# Fitting a nanobody to an acidic, aromatic surface

How do you grip a surface that is both charged and greasy? Our site, on a BACON domain-containing protein from Gordonia malaquae, sets acidic side chains beside aromatic rings. Its carboxylates need polar partners to replace the water they give up, while its rings offer nonpolar faces to cover.

Here is the target: MQAPHATDLEDLGLQVSHDVESPWVTTVTATNYVDESITVTWSTQEDFAWIQFSISETPRVEIYRDQVESLQFSRDPNGSLQIHISTRWPDTSGSTRITLDNRVIIRDSVTQSN

And here is the starting nanobody: QVQLVESGGGLVQAGGSLKVSCAASGRITIIFIMAWFRQAPGKEREFVSGIYRRGTALYADSVKGRFTISRDNTKNTVSLQMDSLKPEDTAVYYCAALTGPPFGPSSASAYDYWGQGTQVTVSS

The predicted pose of the binder on its target:
């Protein structure tokens, strides 16, 4: 699984935490000014990503992805946070894109491969 | 919605071995971590071992090198092989399943489903 290093996340202004007993498990949380939050927890040893969307600390959406190929964080030119999770299964690929700025938008697709 | 059933407990002499197993059934969502906790009389429940879906295992320091956890995702089972058993290992052993956030595997509060427990007694 390709995943960002801590310095890449810090350069984006993101808070990073690690599980004490499982230091290969990483969590990032980002929150906008209206208390919408995205939490992403991932493991490079287990190749999973877990995503939680919350409003005022109340979970609304939880997504689990296994066989993650890559996890990427970036900011677009207007400063909005972009999160992209790509997955691959036999005969199937997936893409989850999250935009966080004045609101959270989640776009997810699963596509059959030949 | 998930039911956990332990088996394999019993009485064994110190230095002996025992295997406990746990099967998950019911309306199974993805179980991120399957774990064993134990509770001796008058003590708080403590983490023993846990295993992620792809086989990454964690052990409490007190059991490292003596216990081995394994998991079968097709049968939704977890097993704990306990070798070199000591009287201090005497406890009720509980199977637990984490279906929520895959974080904090040594904390009992992270686990959504629990078995009824199986007694392990190690005599000197």

Every structure and outcome we will see comes from computation, with nothing measured at the bench. Residues are numbered sequentially along each chain, without an antibody numbering scheme. All replacements are in the binder, and each design is compared with its parent, the best design up to that point.

## I30K/P105Y

We begin with Ile30 in CDR1, which rests against the target's Tyr64, and Pro105 in CDR3, which grazes the target's Asp19 and Ser22. Consider replacing them with lysine and tyrosine. Relative to the parent, predicted affinity is greatly lowered. No reliable pose emerges, and we cannot separate the new charge from the exchange of proline for a bulky ring.

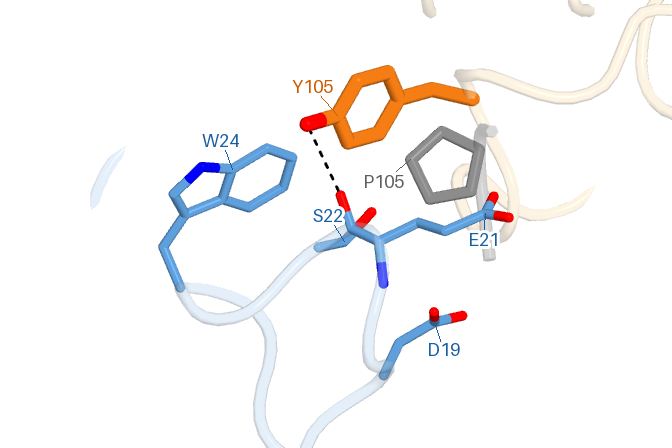
P105Y near the target's Asp19, Glu21, Ser22 and Trp24, with the old side chain gray, the new one orange and target residues blue. Each close-up shows one of several predicted models, with close polar atoms joined by dashes; the discussion ignores those that don't recur across predictions.

## Y52K/P105R

Tyr52, in CDR2, hydrogen-bonds to the target's Ser22 and lies against its Val25, Glu46 and Phe48. It becomes lysine, while the lightly engaged Pro105 becomes arginine. Here's the takeaway: predicted binding deteriorates sharply. The binder finds no convincing position, so adding positive charge is evidently not enough, even on an acidic surface.

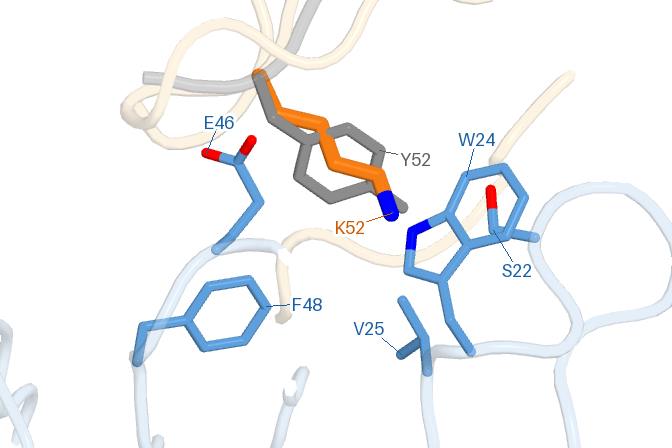
Y52K, with the variant laid onto the earlier design's pose, near the target's Ser22, Val25, Glu46 and Phe48.

## Y52Q

Now the same tyrosine, with its bond to the target's Ser22 and its packing, is replaced alone. As far as modelled binding goes, glutamine is highly detrimental. The pose is again uncertain. An amide can form hydrogen bonds, so I suspect the missing ingredient is the ring, which both packs and positions the hydroxyl.

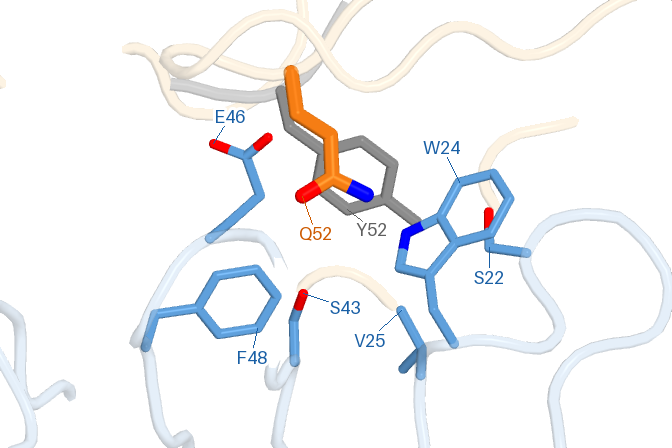
Y52Q beside the target's Ser22, Trp24, Val25, Glu46 and Phe48.

## R54K

Arg54, also in CDR2, forms a salt bridge with the target's Asp47, and meets its Glu46 through packing and a backbone hydrogen bond. It would seem that lysine leaves predicted affinity about where it was. Those interactions all survive, suggesting that either long, positive side chain will serve. We keep the parent.

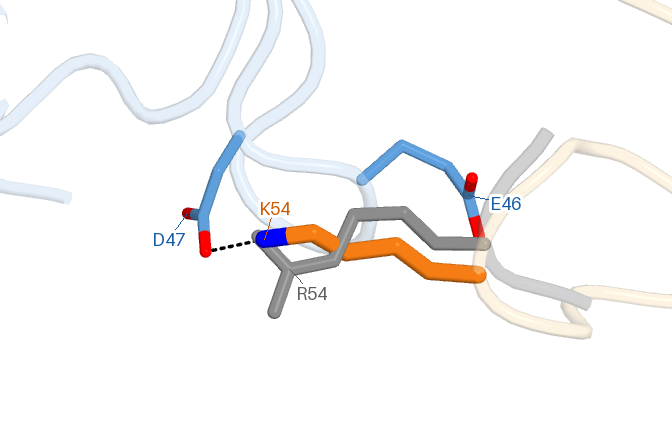
R54K next to the target's Glu46 and Asp47.

## F32L

In CDR1, Phe32 leans on the target's Trp50 and Tyr64. The computed verdict on leucine here is beneficial. Leucine touches the same rings, while the binder's Pro102 loses the target's Trp50 and its Phe103 loses the target's His18 and Asp19. These contacts don't explain the gain, though a smaller hydrophobe may fit more comfortably. This design becomes the parent.

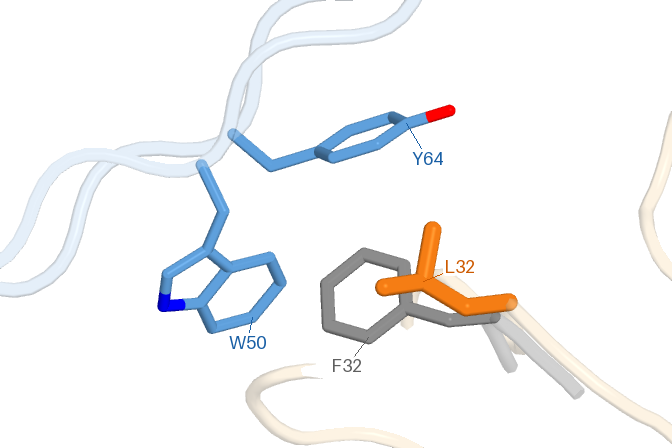
F32L against the target's Trp50 and Tyr64.

## F103A/G104R

In CDR3, Phe103 now touches the target's Thr41, and Gly104 makes a backbone hydrogen bond to its Asp19. Consider alanine and arginine in their places. Relative to the parent, predicted affinity is raised.

Ala103 only brushes the target's Asp19, but Arg104 forms a salt bridge with it and lies along Glu21. The binder's Leu58 also reaches that glutamate, Pro102 regains the target's Trp50, and Leu32 leaves the target's Tyr64. Charge pairing is a plausible reason, but so is removing a bulky ring, and neither replacement is tested alone. We carry both forward with F32L.

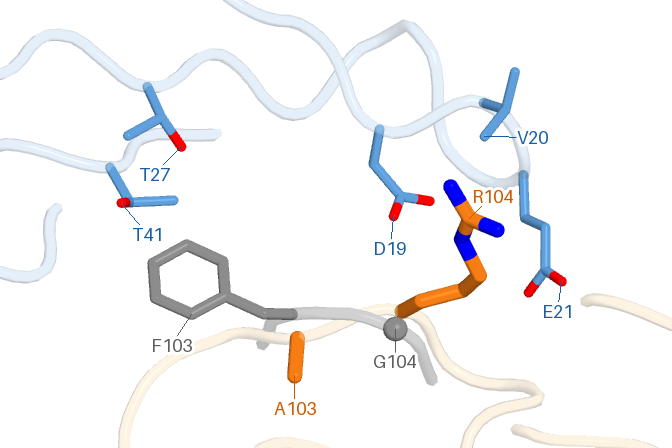
F103A/G104R near the target's Asp19, Val20, Glu21 and Thr41.

## L32V/S106M

Leu32 now sits against the target's Phe48, while Ser106 in CDR3 hydrogen-bonds to its Glu21 through backbone and side chain. Here's the takeaway for valine and methionine: predicted binding holds steady.

Val32 touches the target's Trp50 instead, and Met106 keeps the backbone bond while trading the other for packing. The binder's Arg53 gains a salt bridge to the target's Asp66, but Pro102 loses the target's Thr41 and Trp50. Such shifts may cancel out, and the parent stays.

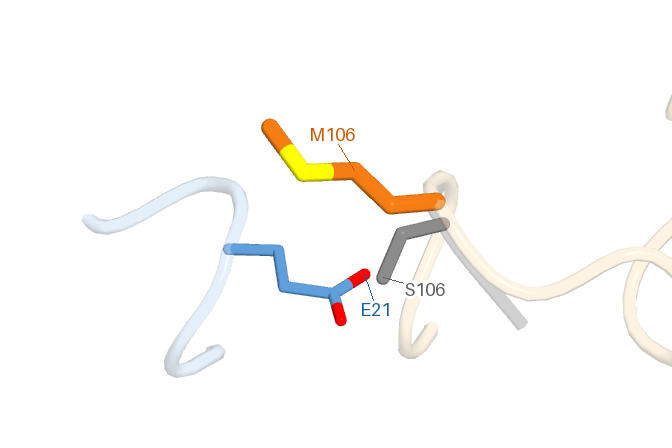
S106M beside the target's Glu21.

## T56R

Thr56, in CDR2, nestles against the target's Trp24 and Glu46, bonding to the glutamate through both backbone and hydroxyl. As far as predicted binding goes, arginine is detrimental. It touches the target's Trp24, Gln45 and Glu46, but those hydrogen bonds disappear, as does the backbone bond from the binder's Arg53. Close polar fit seems to matter more here than charge.

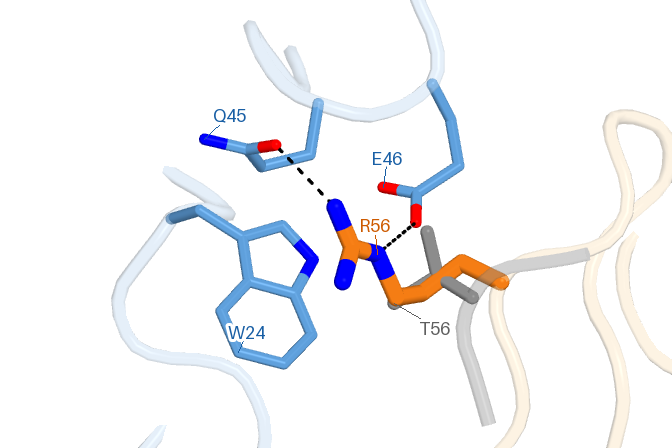
T56R among the target's Trp24, Gln45 and Glu46.

## Y52Q/S106E

In this parent, Tyr52 bonds to the target's Ser22 and touches its Glu46 and Phe48, while Ser106 holds its Glu21. It would seem that glutamine and glutamate leave predicted affinity far lower. No dependable pose results. The neighboring carboxylates might repel, but Y52Q was already damaging alone.

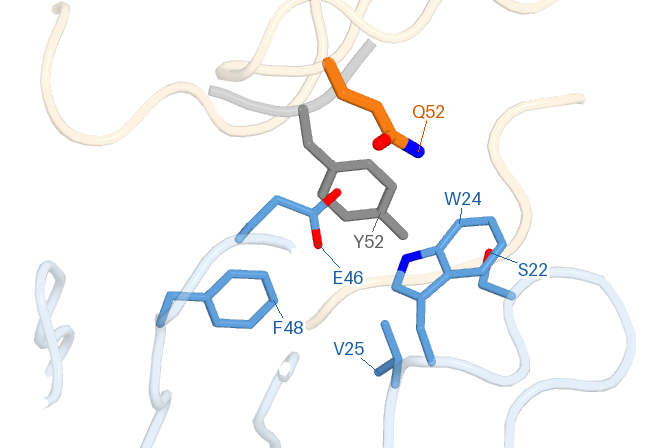
Y52Q near the target's Ser22, Val25, Glu46 and Phe48.

## Y52H

Next, histidine takes Tyr52's place among the target's Ser22, Glu46 and Phe48. The computed verdict is strongly detrimental. With no trustworthy pose, we can only infer that a polar ring is insufficient, perhaps because histidine lacks tyrosine's reach.

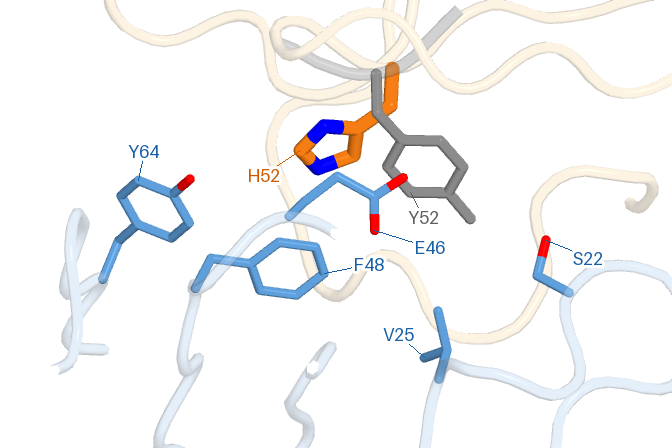
Y52H near the target's Ser22, Glu46, Phe48 and Tyr64.

## R54S

Return to Arg54, which lies along the target's Glu46 and pairs with its Asp47, and consider serine. Relative to the parent, predicted affinity is much lowered.

Ser54 merely touches the target's Glu46. The salt bridge is gone, along with backbone bonds to that glutamate from binder positions 53, 54 and 56. Since lysine was tolerated earlier, a long, positive side chain probably anchors this whole turn.

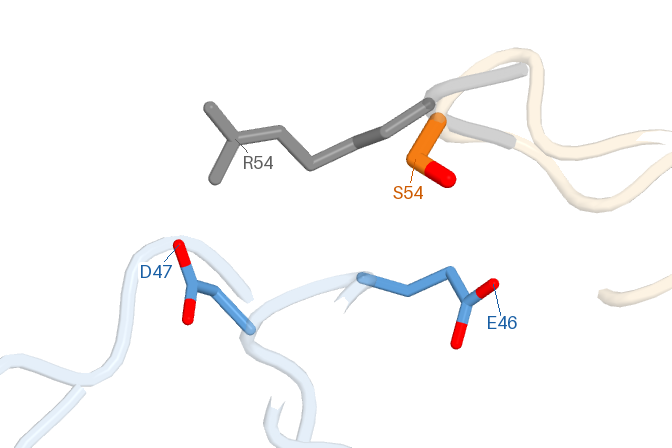
R54S next to the target's Glu46 and Asp47.

## T56W/P105R

Thr56, which bonds to the target's Glu46 and touches its Trp24, becomes tryptophan. Pro105, now resting on the target's Glu21, becomes arginine. Here's the takeaway: modelled binding deteriorates severely. The complex has no well-defined arrangement. Crowding at position 56 would fit the T56R result, but either replacement could be responsible.

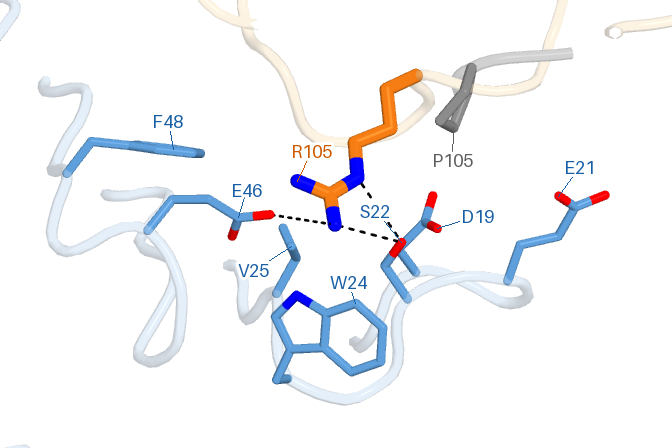
P105R near the target's Asp19, Glu21, Ser22 and Glu46.

## Y52N

Here asparagine replaces Tyr52, the partner of the target's Ser22, Glu46 and Phe48. As far as predicted binding goes, this is very detrimental. The placement is unreliable. Like glutamine and histidine, asparagine presumably cannot supply both broad packing and a distant hydrogen bond.

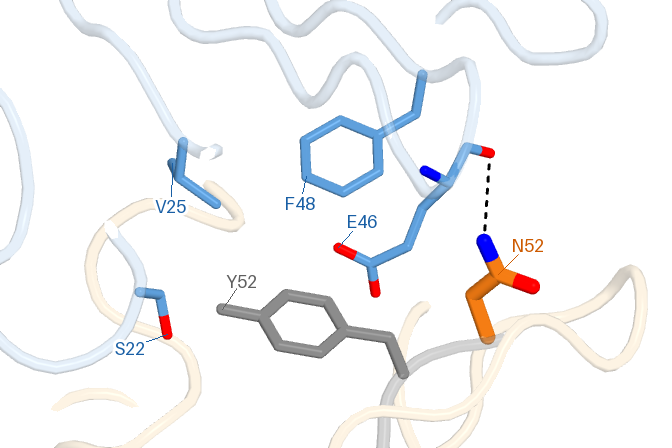
Y52N near the target's Ser22, Val25, Glu46 and Phe48.

## I30S

Ile30 contacts only the target's Tyr64. It would seem that serine leaves expected affinity essentially where it was. Ser30 still touches that ring, and there is some reshuffling elsewhere, with the binder's Tyr52 moving its hydrogen bond from the target's Ser22 to Trp24. Hydrophobic bulk looks dispensable at position 30, but we keep the parent.

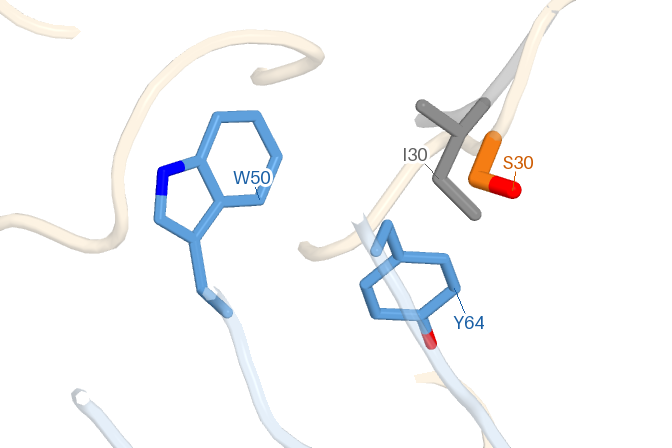
I30S near the target's Trp50 and Tyr64.

## G100F/P105R

In CDR3, Gly100 just skims the target's Trp50, and Pro105 lies on its Glu21. The computed verdict on phenylalanine and arginine is heavily detrimental. No credible pose is found. Glycine and proline both shape a loop's backbone, so either loss might distort CDR3.

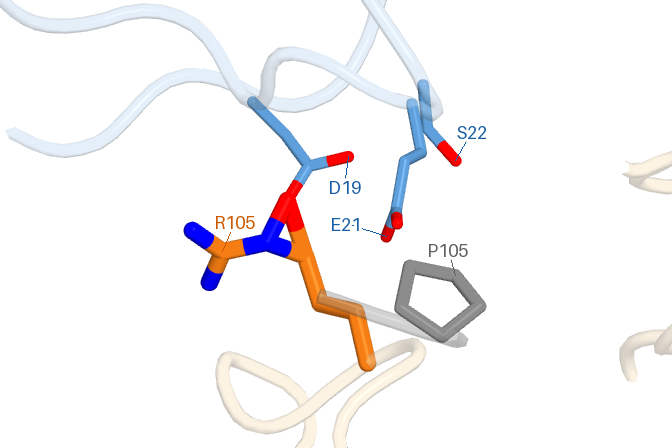
P105R beside the target's Asp19, Glu21 and Ser22.

## L58V/P102L

Leu58 in CDR2 covers the target's Glu21 and Trp24, while Pro102 in CDR3 sits against its Thr41, Phe48 and Trp50. Consider valine and leucine, respectively. Relative to the parent, predicted affinity falls a long way.

Val58 keeps only the tryptophan, Leu102 retains proline's partners, and the binder's Leu32 shifts from the target's Phe48 to Tyr64. These modest changes hardly explain the drop, though proline's rigidity may matter.

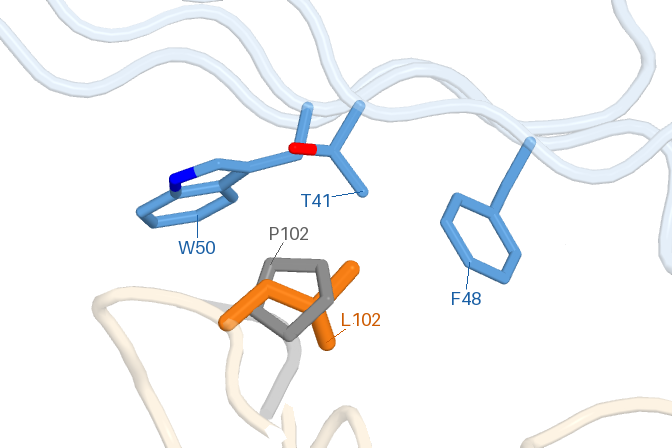
P102L against the target's Thr41, Phe48 and Trp50.

## Y52V/L58M

Tyr52, bonded to the target's Ser22, becomes valine, and Leu58, on the target's Glu21 and Trp24, becomes methionine. Here's the takeaway: predicted binding deteriorates greatly. The pose is unresolved. Given the other replacements at position 52, losing tyrosine is probably sufficient, so we learn little about methionine.

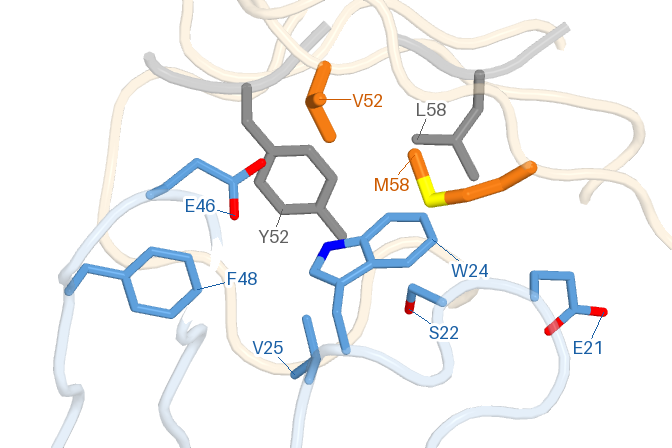
Y52V/L58M near the target's Glu21, Ser22, Trp24, Glu46 and Phe48.

## L32I/P105R

Leu32, against the target's Phe48, becomes isoleucine, and Pro105, against its Glu21, becomes arginine. As far as modelled binding goes, the pair is markedly detrimental.

Ile32 meets the target's Trp50 and Tyr64, while Arg105 bonds to its Ser22 and forms a salt bridge with Glu46. Meanwhile, the binder's Arg53 loses its backbone bond to that glutamate, and Arg54 and Thr56 lose some packing. Arg105 may be intruding on CDR2's foothold, although it is never tested alone.

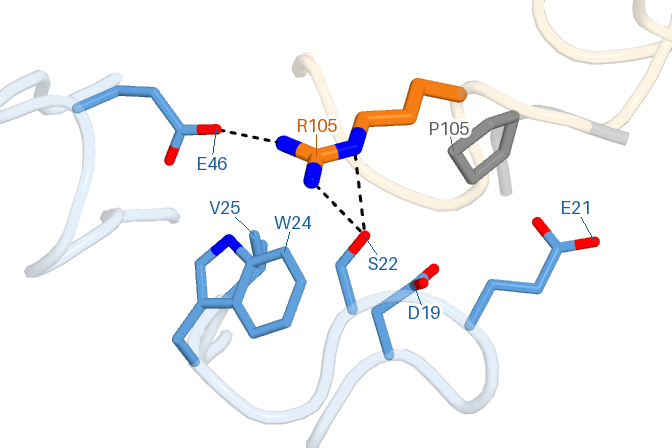
P105R near the target's Glu21, Ser22, Trp24 and Glu46.

## What this target wants

The best design overall is F32L/F103A/G104R, which has a confidently modelled interface and is predicted to bind far better than the starting nanobody.

Its sequence is: QVQLVESGGGLVQAGGSLKVSCAASGRITIILIMAWFRQAPGKEREFVSGIYRRGTALYADSVKGRFTISRDNTKNTVSLQMDSLKPEDTAVYYCAALTGPPARPSSASAYDYWGQGTQVTVSS

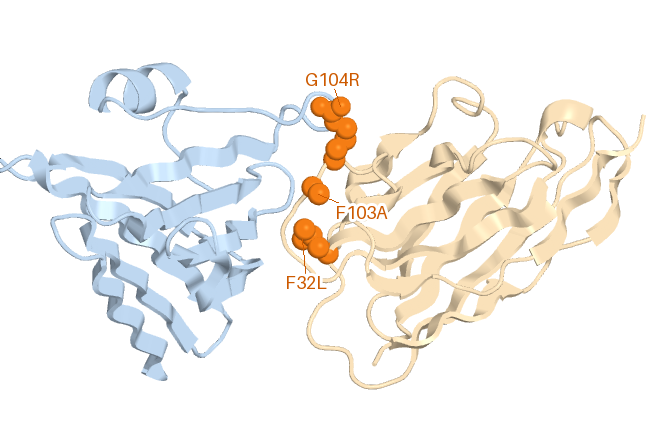
The final complex, with the target pale blue, the binder pale orange and side chains that differ from the start as orange spheres.

The predictions favor an intact CDR2. That means tyrosine at 52, against the target's Glu46 and Phe48; a long cation at 54, paired with the target's Asp47; and a small, hydrogen-bonding threonine at 56. Backbone bonds from binder residues 53 through 56 converge on the target's Glu46.

At the target's aromatic patch, they favor leucine over phenylalanine at binder position 32, while position 30 tolerates serine. In CDR3, they favor alanine at 103 together with arginine at 104, facing the target's Asp19. Leu58, Pro102 and Pro105 are prudent to keep, though that evidence comes only from paired replacements.

Above all, the predictions advise against replacing Tyr52, cutting position 54 down to serine, or putting bulk at 56. On this acidic surface, positive charge appears useful where it reaches a carboxylate without disturbing the hydrogen bonds around the target's Glu46.